# Reading the interface of a helical minibinder

A glycine, set within a helix and offering no side chain, is the most distinctive residue of this site. It belongs to the target, a putative membrane protein from Bacteroidota, which is paired here with a 66-residue minibinder.

Target sequence: MKKNILITLMIAGSLSIFACNNAAKTETDSVEAAEDSNENVNNDVKEDDSDFMIAAANGGMMEVEAGKIAQSNAAASNVKTFGSQMIADHNKAGEELKALAASKNVVLPETPGEDVQGHLNEMKGLKGIEFDKHYVDMMVSDHDKTVSMFEEAAKDAKDADVRTWAAKTLPTLKGHQAAAKAMKERM

Starting binder: DDDDDDEAELEEKLQAVYYVFRFEVQDVLNDDELDPLEKILKIAEAVVEAIAKVIEALEEYYERRQ

Predicted starting complex, target first:
Amino acid sequence: MKKNILITLMIAGSLSIFACNNAAKTETDSVEAAEDSNENVNNDVKEDDSDFMIAAANGGMMEVEAGKIAQSNAAASNVKTFGSQMIADHNKAGEELKALAASKNVVLPETPGEDVQGHLNEMKGLKGIEFDKHYVDMMVSDHDKTVSMFEEAAKDAKDADVRTWAAKTLPTLKGHQAAAKAMKERM
Amino acid sequence: DDDDDDEAELEEKLQAVYYVFRFEVQDVLNDDELDPLEKILKIAEAVVEAIAKVIEALEEYYERRQ
Repeated sequence: MKKNILITLMIAGSLSIFACNNAAKTETDSVEAAEDSNENVNNDVKEDDSDFMIAAANGGMMEVEAGKIAQSNAAASNVKTFGSQMIADHNKAGEELKALAASKNVVLPETPGEDVQGHLNEMKGLKGIEFDKHYVDMMVSDHDKTVSMFEEAAKDAKDADVRTWAAKTLPTLKGHQAAAKAMKERM
Repeated sequence: DDDDDDEAELEEKLQAVYYVFRFEVQDVLNDDELDPLEKILKIAEAVVEAIAKVIEALEEYYERRQ
């Protein structure tokens, strides 16, 4: 029937354009895809709050995966111990964040963004004392940024549950920051 | 209010001191190159360092309240 043919062609054409564009964005950066999804859905939070949650998810996945790499690639006992604690603490925070995001209809990235994947690939190529130096430097820099981001969210997030979660999580992140700096000083 | 912020900052600093202490103790316990006496001595050092950091945090807190 002619009507069905016209509808099929329009749908196929639209799907090809969307599939190509969406595939390129999804293949390129999971963080950008999540941000785009939240702009186009009716969720229960403001864009700044969902951007914070996406950044927290992306950073938490980096800390977990980097901590796993440290188990095999680190030389120093304290670097392996720190990495193990990053896995435990950021997995717990990640599960809490997933639950919070679900309750607010916020889409989170399920895989690390390209920038984080680049850092992880670099770490996979390092071993021994060279891994230790790079990892500890990154942990200091990353936690400085993350503490600042969570301090801002704890104070200024529009959603009360997001503010509360940021405030609850902040002491753990400050502990990580302090431990990373202590490791760096011992090196 | 500034007083509430100072108390929250102190509490966060003390929690961070506790985290670093726990991390250092766990690292000592995980270190299979240390014998039991070496572990005891290093844990004692971690305790002293934690106490010093607590004192430092308290001194900073009371200075701001003057």

Every structure and outcome below is computed, with nothing measured in a laboratory. Each variant makes one substitution in the current lead, meaning the best binder so far, and is compared with it.

## V20Y

Problem: Binder Val20, in helix 1, rests against target Ala178. What is the verdict on tyrosine here?

Solution: Detrimental, by prediction. The variant cannot be placed on the target with confidence, perhaps because the ring is too bulky for the space valine fills. Val20 stays.

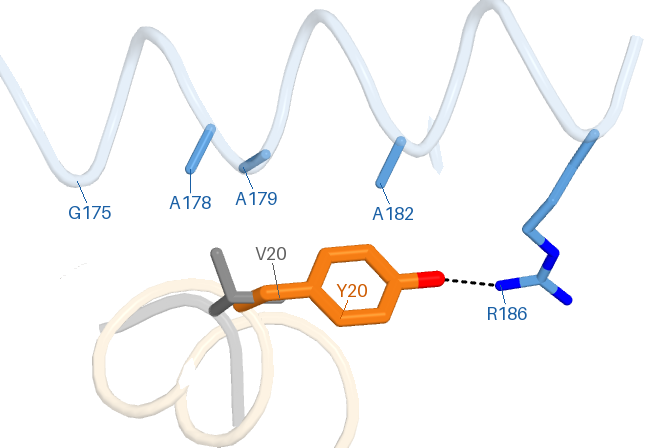
V20Y near target Gly175, Ala178 and Ala179, with the old side chain gray, the new one orange and target residues blue. Each close-up shows one of several predicted models, with close polar atoms joined by dashes; the text counts only contacts that most of the models share.

## V20S

Problem: The same valine, beside target Ala178, becomes a small, polar serine. Does this variant bind more tightly than the current lead?

Solution: No, predicted binding is weaker, and again no reliable arrangement emerges. Since larger and smaller hydroxyl-bearing residues both lose, the position seems to suit a compact, nonpolar side chain.

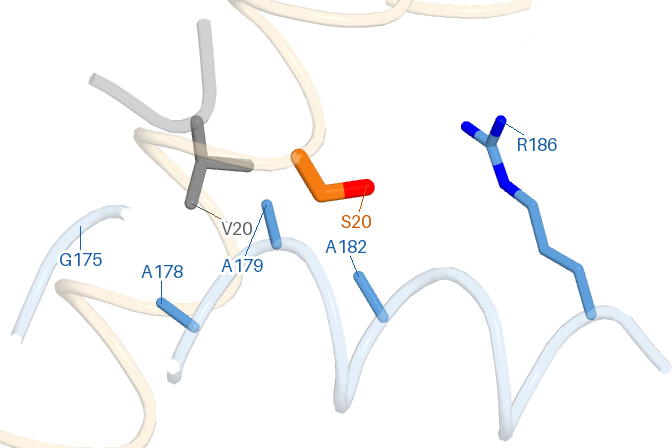
V20S with target Ala178, Ala179 and Ala182.

## Y19V

Problem: Binder Tyr19, in helix 1, hydrogen-bonds to target Gln85, Asp89 and His176 and lies against Gly175 and His176. With valine instead, does the binder become less sticky?

Solution: Yes, it is predicted to be less sticky, and its placement is uncertain. Valine lacks both the hydroxyl and the reach of tyrosine, so it probably leaves the polar partners unmet and the glycine uncovered.

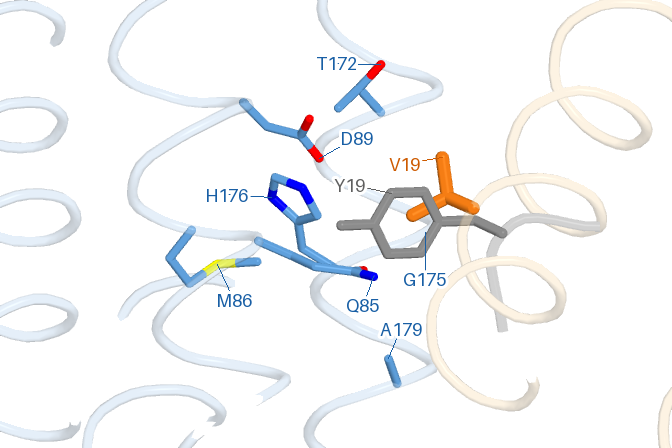
Y19V with target Gln85, Asp89, Gly175 and His176.

## Q15E

Problem: Binder Gln15, in helix 1, touches target Pro171. What is the verdict on glutamate, similar in shape but negatively charged?

Solution: Neutral in the prediction, so Gln15 remains. Glutamate touches the same proline, suggesting that this contact depends more on shape than on charge.

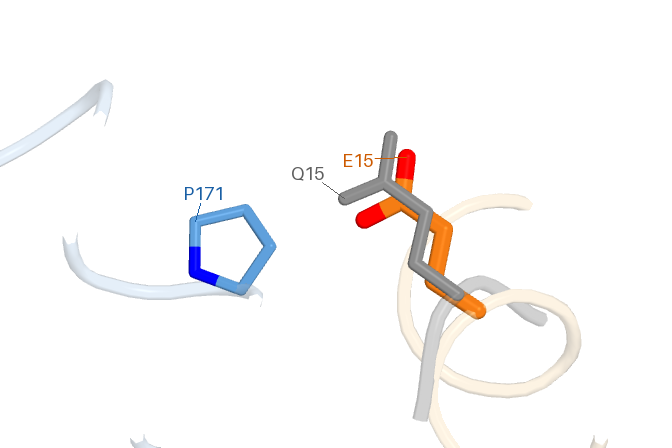
Q15E beside target Pro171.

## F23N

Problem: Binder Phe23, in helix 1, nestles among target Asn78, Thr81, Phe82, Gln85, Ala179 and Met183. Does an asparagine variant bind more tightly?

Solution: No, computed binding is weaker, with no dependable picture of the complex. A short amide is probably a poor replacement for a ring among nonpolar neighbors such as target Phe82 and Met183. The starting design is still the current lead.

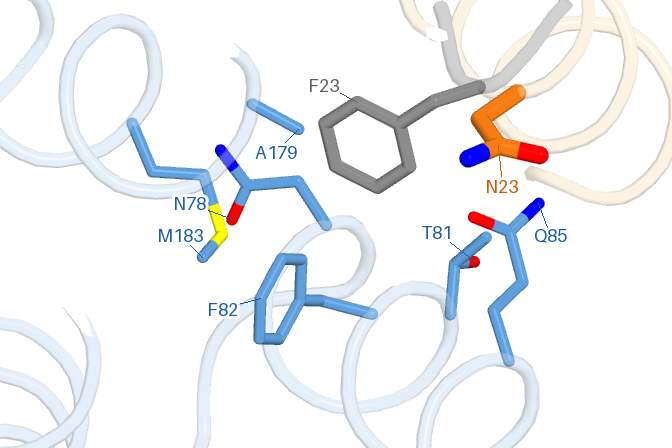
F23N, laid onto the earlier design's pose, with target Thr81, Phe82 and Met183.

## A16V

Problem: Binder Ala16, in helix 1, only grazes target Gly175. What is the verdict on valine?

Solution: Beneficial, by prediction, and this variant becomes the current lead. Val16 meets target Lys174. Lysine has a long hydrocarbon stem beneath its charged tip, which may give the added methyl groups a nonpolar surface to lean on.

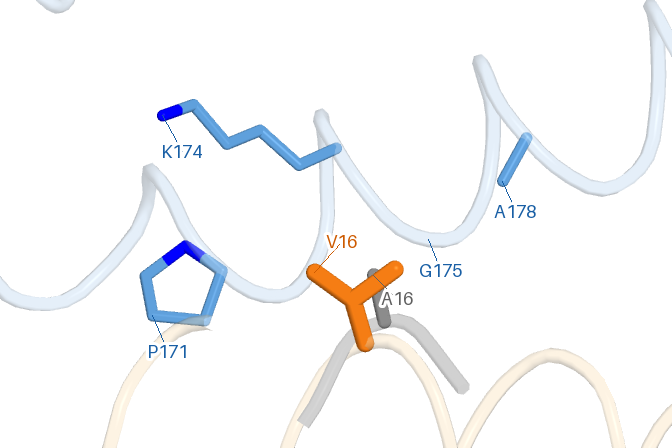
A16V with target Pro171, Lys174, Gly175 and Ala178.

## Q26L

Problem: Binder Gln26, in helix 1, lies against target Thr81. Does leucine make the binder less sticky?

Solution: No, it is modelled as about equally sticky, and Gln26 is kept. Leucine touches target Gln85 instead, while binder Tyr19 and Phe23 lose their links to that residue and binder Asp27 loses its hydrogen bond to target Ser77. The new contact may offset those losses.

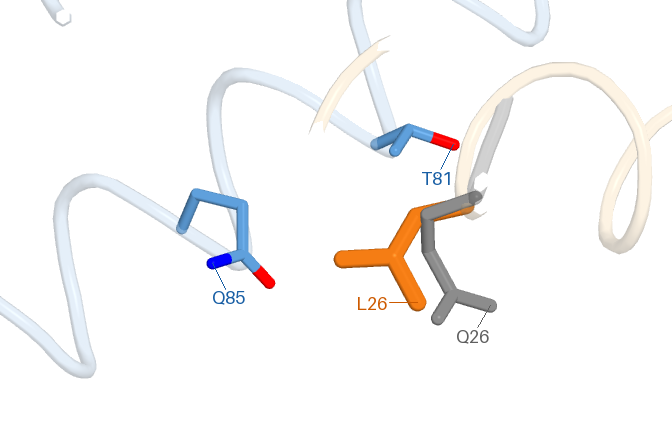
Q26L with target Thr81 and Gln85.

## D27S

Problem: Binder Asp27, in helix 1, sits against target Asn78, hydrogen-bonding to its backbone and to target Ser77. Does a serine variant bind more tightly than the current lead?

Solution: Yes, it is predicted to bind far more tightly, and D27S is carried forward with A16V. Ser27 still touches Asn78 and has a backbone hydrogen bond to Ser77. Elsewhere, binder Asp31 gains contact and a backbone hydrogen bond with Ser77, and binder Glu49 forms a salt bridge with target Arg186. A smaller, uncharged residue may let the binder settle more closely.

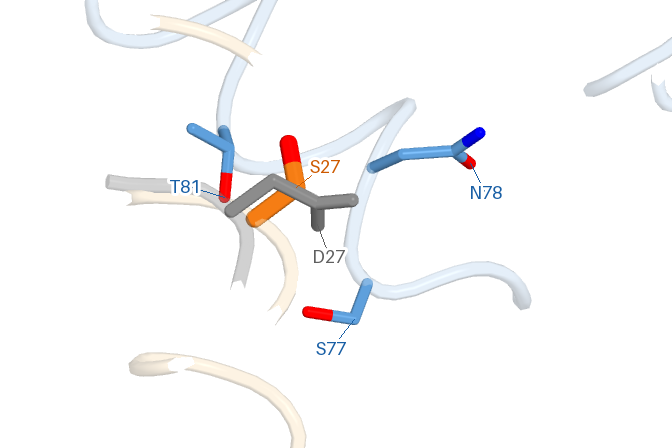
D27S with target Ser77, Asn78 and Thr81.

## F23M

Problem: Binder Phe23 still reaches from target Asn78, Thr81, Phe82 and Gln85 across to Ala179 and Met183. With flexible, nonpolar methionine there, is the binder less sticky?

Solution: Yes, far less sticky in the prediction. Met23 keeps only Thr81, Phe82 and Gln85. Hydrogen bonds from binder Tyr19 to target Gln85 and from binder Asp31 to target Ser77 also disappear. Being nonpolar is apparently not enough, and the broad, rigid ring may be what spans this pocket.

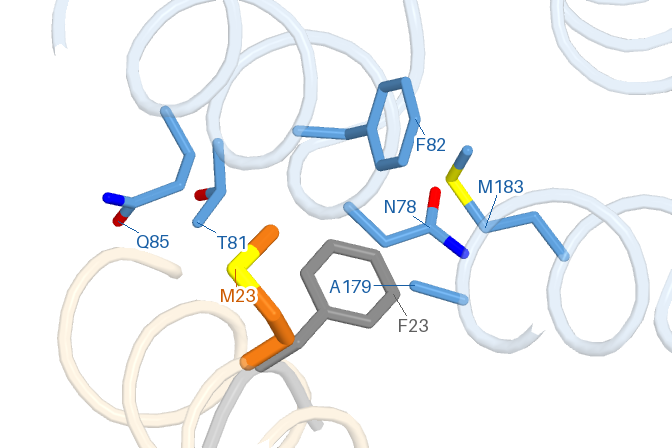
F23M with target Thr81, Phe82, Gln85, Ala179 and Met183.

## V47I

Problem: Binder Val47, in helix 2, has no lasting contact with the target. What is the verdict on the slightly larger isoleucine?

Solution: Neutral, as computed, so valine stays. Ile47 does not engage the target either, which probably explains why the extra carbon matters so little.

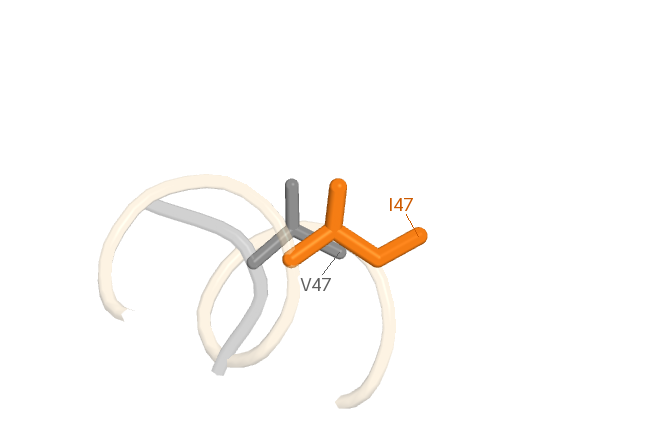
V47I, with no target residue close enough to be drawn.

## D35S

Problem: Binder Asp35 sits in a loop and makes no consistent target contact. Does a serine variant bind more tightly?

Solution: No, predicted binding is essentially unchanged, and Asp35 is retained. Ser35 also finds no steady partner. The earlier gain from D27S therefore seems to be local, rather than a general reward for removing negative charge.

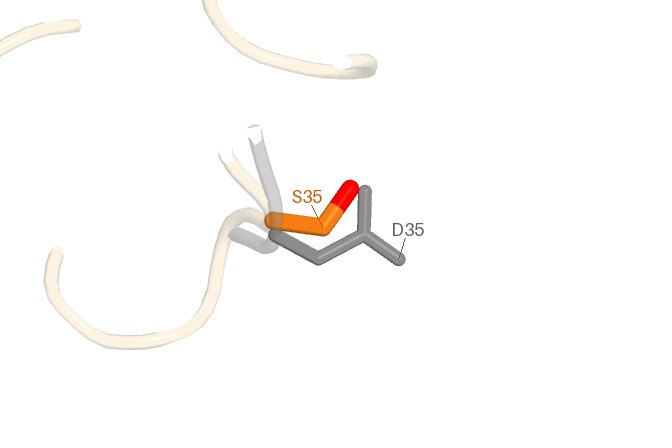
D35S, with no target residue near enough to show.

## Q26N

Problem: Binder Gln26, touching target Thr81, is shortened to asparagine. Does the binder become less sticky?

Solution: No, it is expected to be about as sticky, and the current lead stands. Asn26 trades the Thr81 contact for a hydrogen bond to target Gln85. With leucine also neutral, this position appears tolerant of different chemistries.

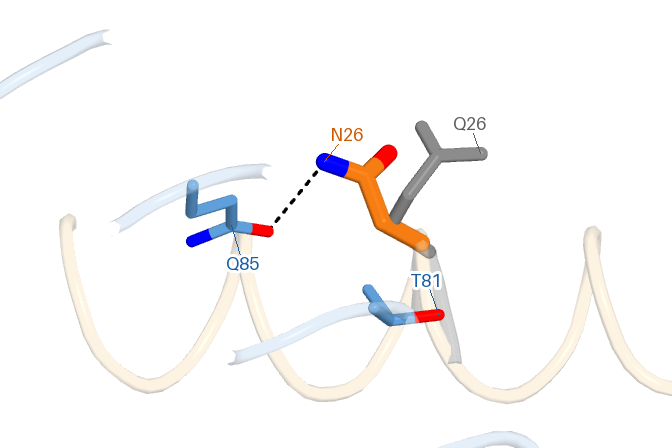
Q26N with target Thr81 and Gln85.

## F23S

Problem: Binder Phe23 fills the pocket that includes target Phe82, Ala179 and Met183. What is the verdict on serine?

Solution: Strongly detrimental, by prediction. Ser23 hydrogen-bonds to target Gln85, but the ring's contacts vanish, as do the hydrogen bonds from binder Tyr19 to Gln85 and from binder Ser27 to target Ser77. As with asparagine and methionine, the likely cost is a poorly filled pocket. Phe23 stays.

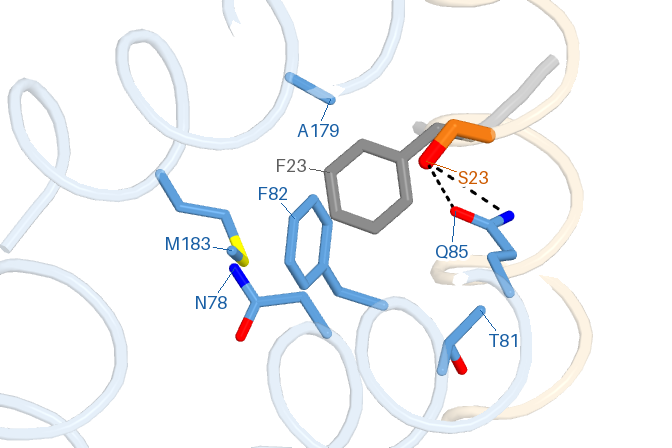
F23S with target Phe82, Gln85, Ala179 and Met183.

## V16H

Problem: In the current lead, binder Val16 rests against target Lys174 and Gly175. Does a histidine variant bind more tightly?

Solution: No, modelled binding is far weaker, so valine is kept. His16 touches target Lys174 and Ala178 but not Gly175, and binder Tyr19 loses its hydrogen bond to target Gln85. The space seems to suit a medium, nonpolar residue, with alanine too small and histidine too large or too polar.

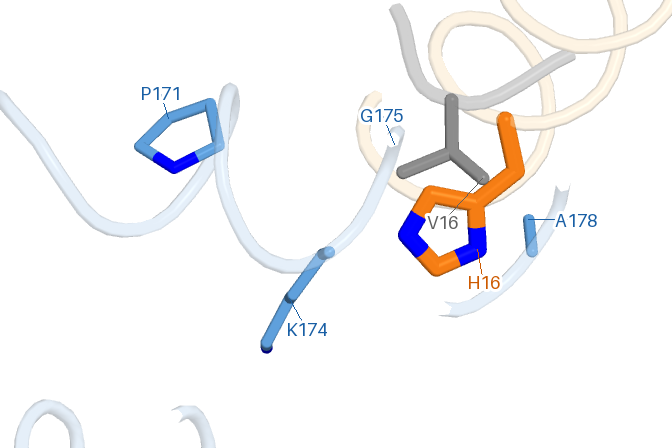
V16H with target Lys174, Gly175 and Ala178.

## Y19W

Problem: Binder Tyr19 covers target Gly175 and His176 and hydrogen-bonds to Gln85, Asp89 and His176. With tryptophan instead, does the binder become less sticky?

Solution: No, it is predicted to be stickier, and this variant becomes the current lead. Trp19 keeps a hydrogen bond to target Asp89 and presses against Phe82, Gln85, Met86, Gly175, His176 and Ala179. Binder Val16 gains contact with target Pro171, while binder Val20 leaves target Ala178, and binder Ser27 and Asp31 lose their backbone hydrogen bonds to target Ser77. The larger ring probably outweighs these losses by burying more surface while still donating a hydrogen bond, which valine's side chain cannot do.

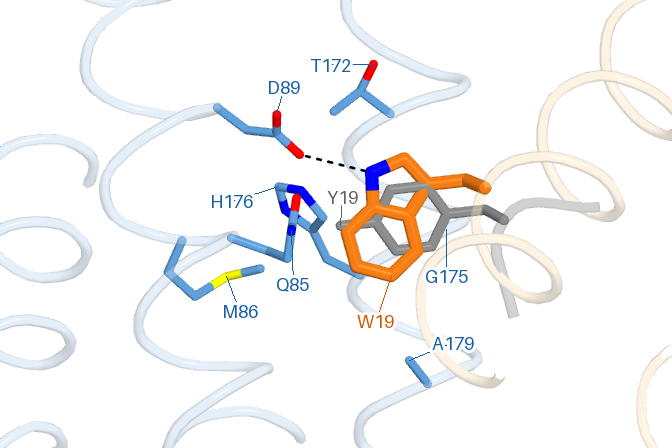
Y19W with target Gln85, Met86, Asp89, Gly175 and His176.

## A16V, Y19W and D27S together

The best design overall carries these three substitutions. Its predicted binding is far better than that of the starting design, and its interface is modelled with confidence.

Final binder: DDDDDDEAELEEKLQVVYWVFRFEVQSVLNDDELDPLEKILKIAEAVVEAIAKVIEALEEYYERRQ

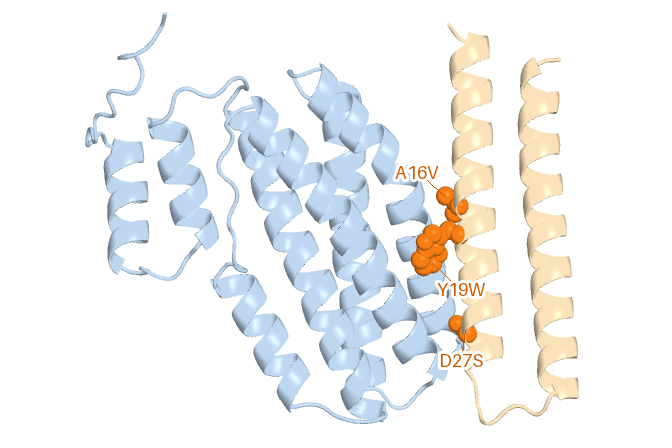
The whole final complex, with the target pale blue, the binder pale orange and side chains that differ from the start as orange spheres.

## What this target wants from a binder

The predictions favor an interface carried by binder helix 1 and centered on two aromatic residues. Position 19 does best with tryptophan, which covers target Gly175 and hydrogen-bonds to Asp89. Position 23 favors phenylalanine, set against target Thr81, Phe82, Ala179 and Met183. Around them, compact valines are preferred at binder positions 16 and 20, although the final contacts do not explain the preference at 20. Position 27 favors small, neutral serine beside target Asn78.

At the edges of the modelled interface, binder Glu12 and Glu24 form salt bridges with target Lys174 and Arg186, respectively, and binder Asn30 hydrogen-bonds to target Thr81, but no variant tests their value. The substitutions tried at binder positions 15, 26, 35 and 47 make little difference.

The predictions argue against giving up either aromatic ring, placing histidine at 16, putting tyrosine or serine at 20, or keeping aspartate at 27.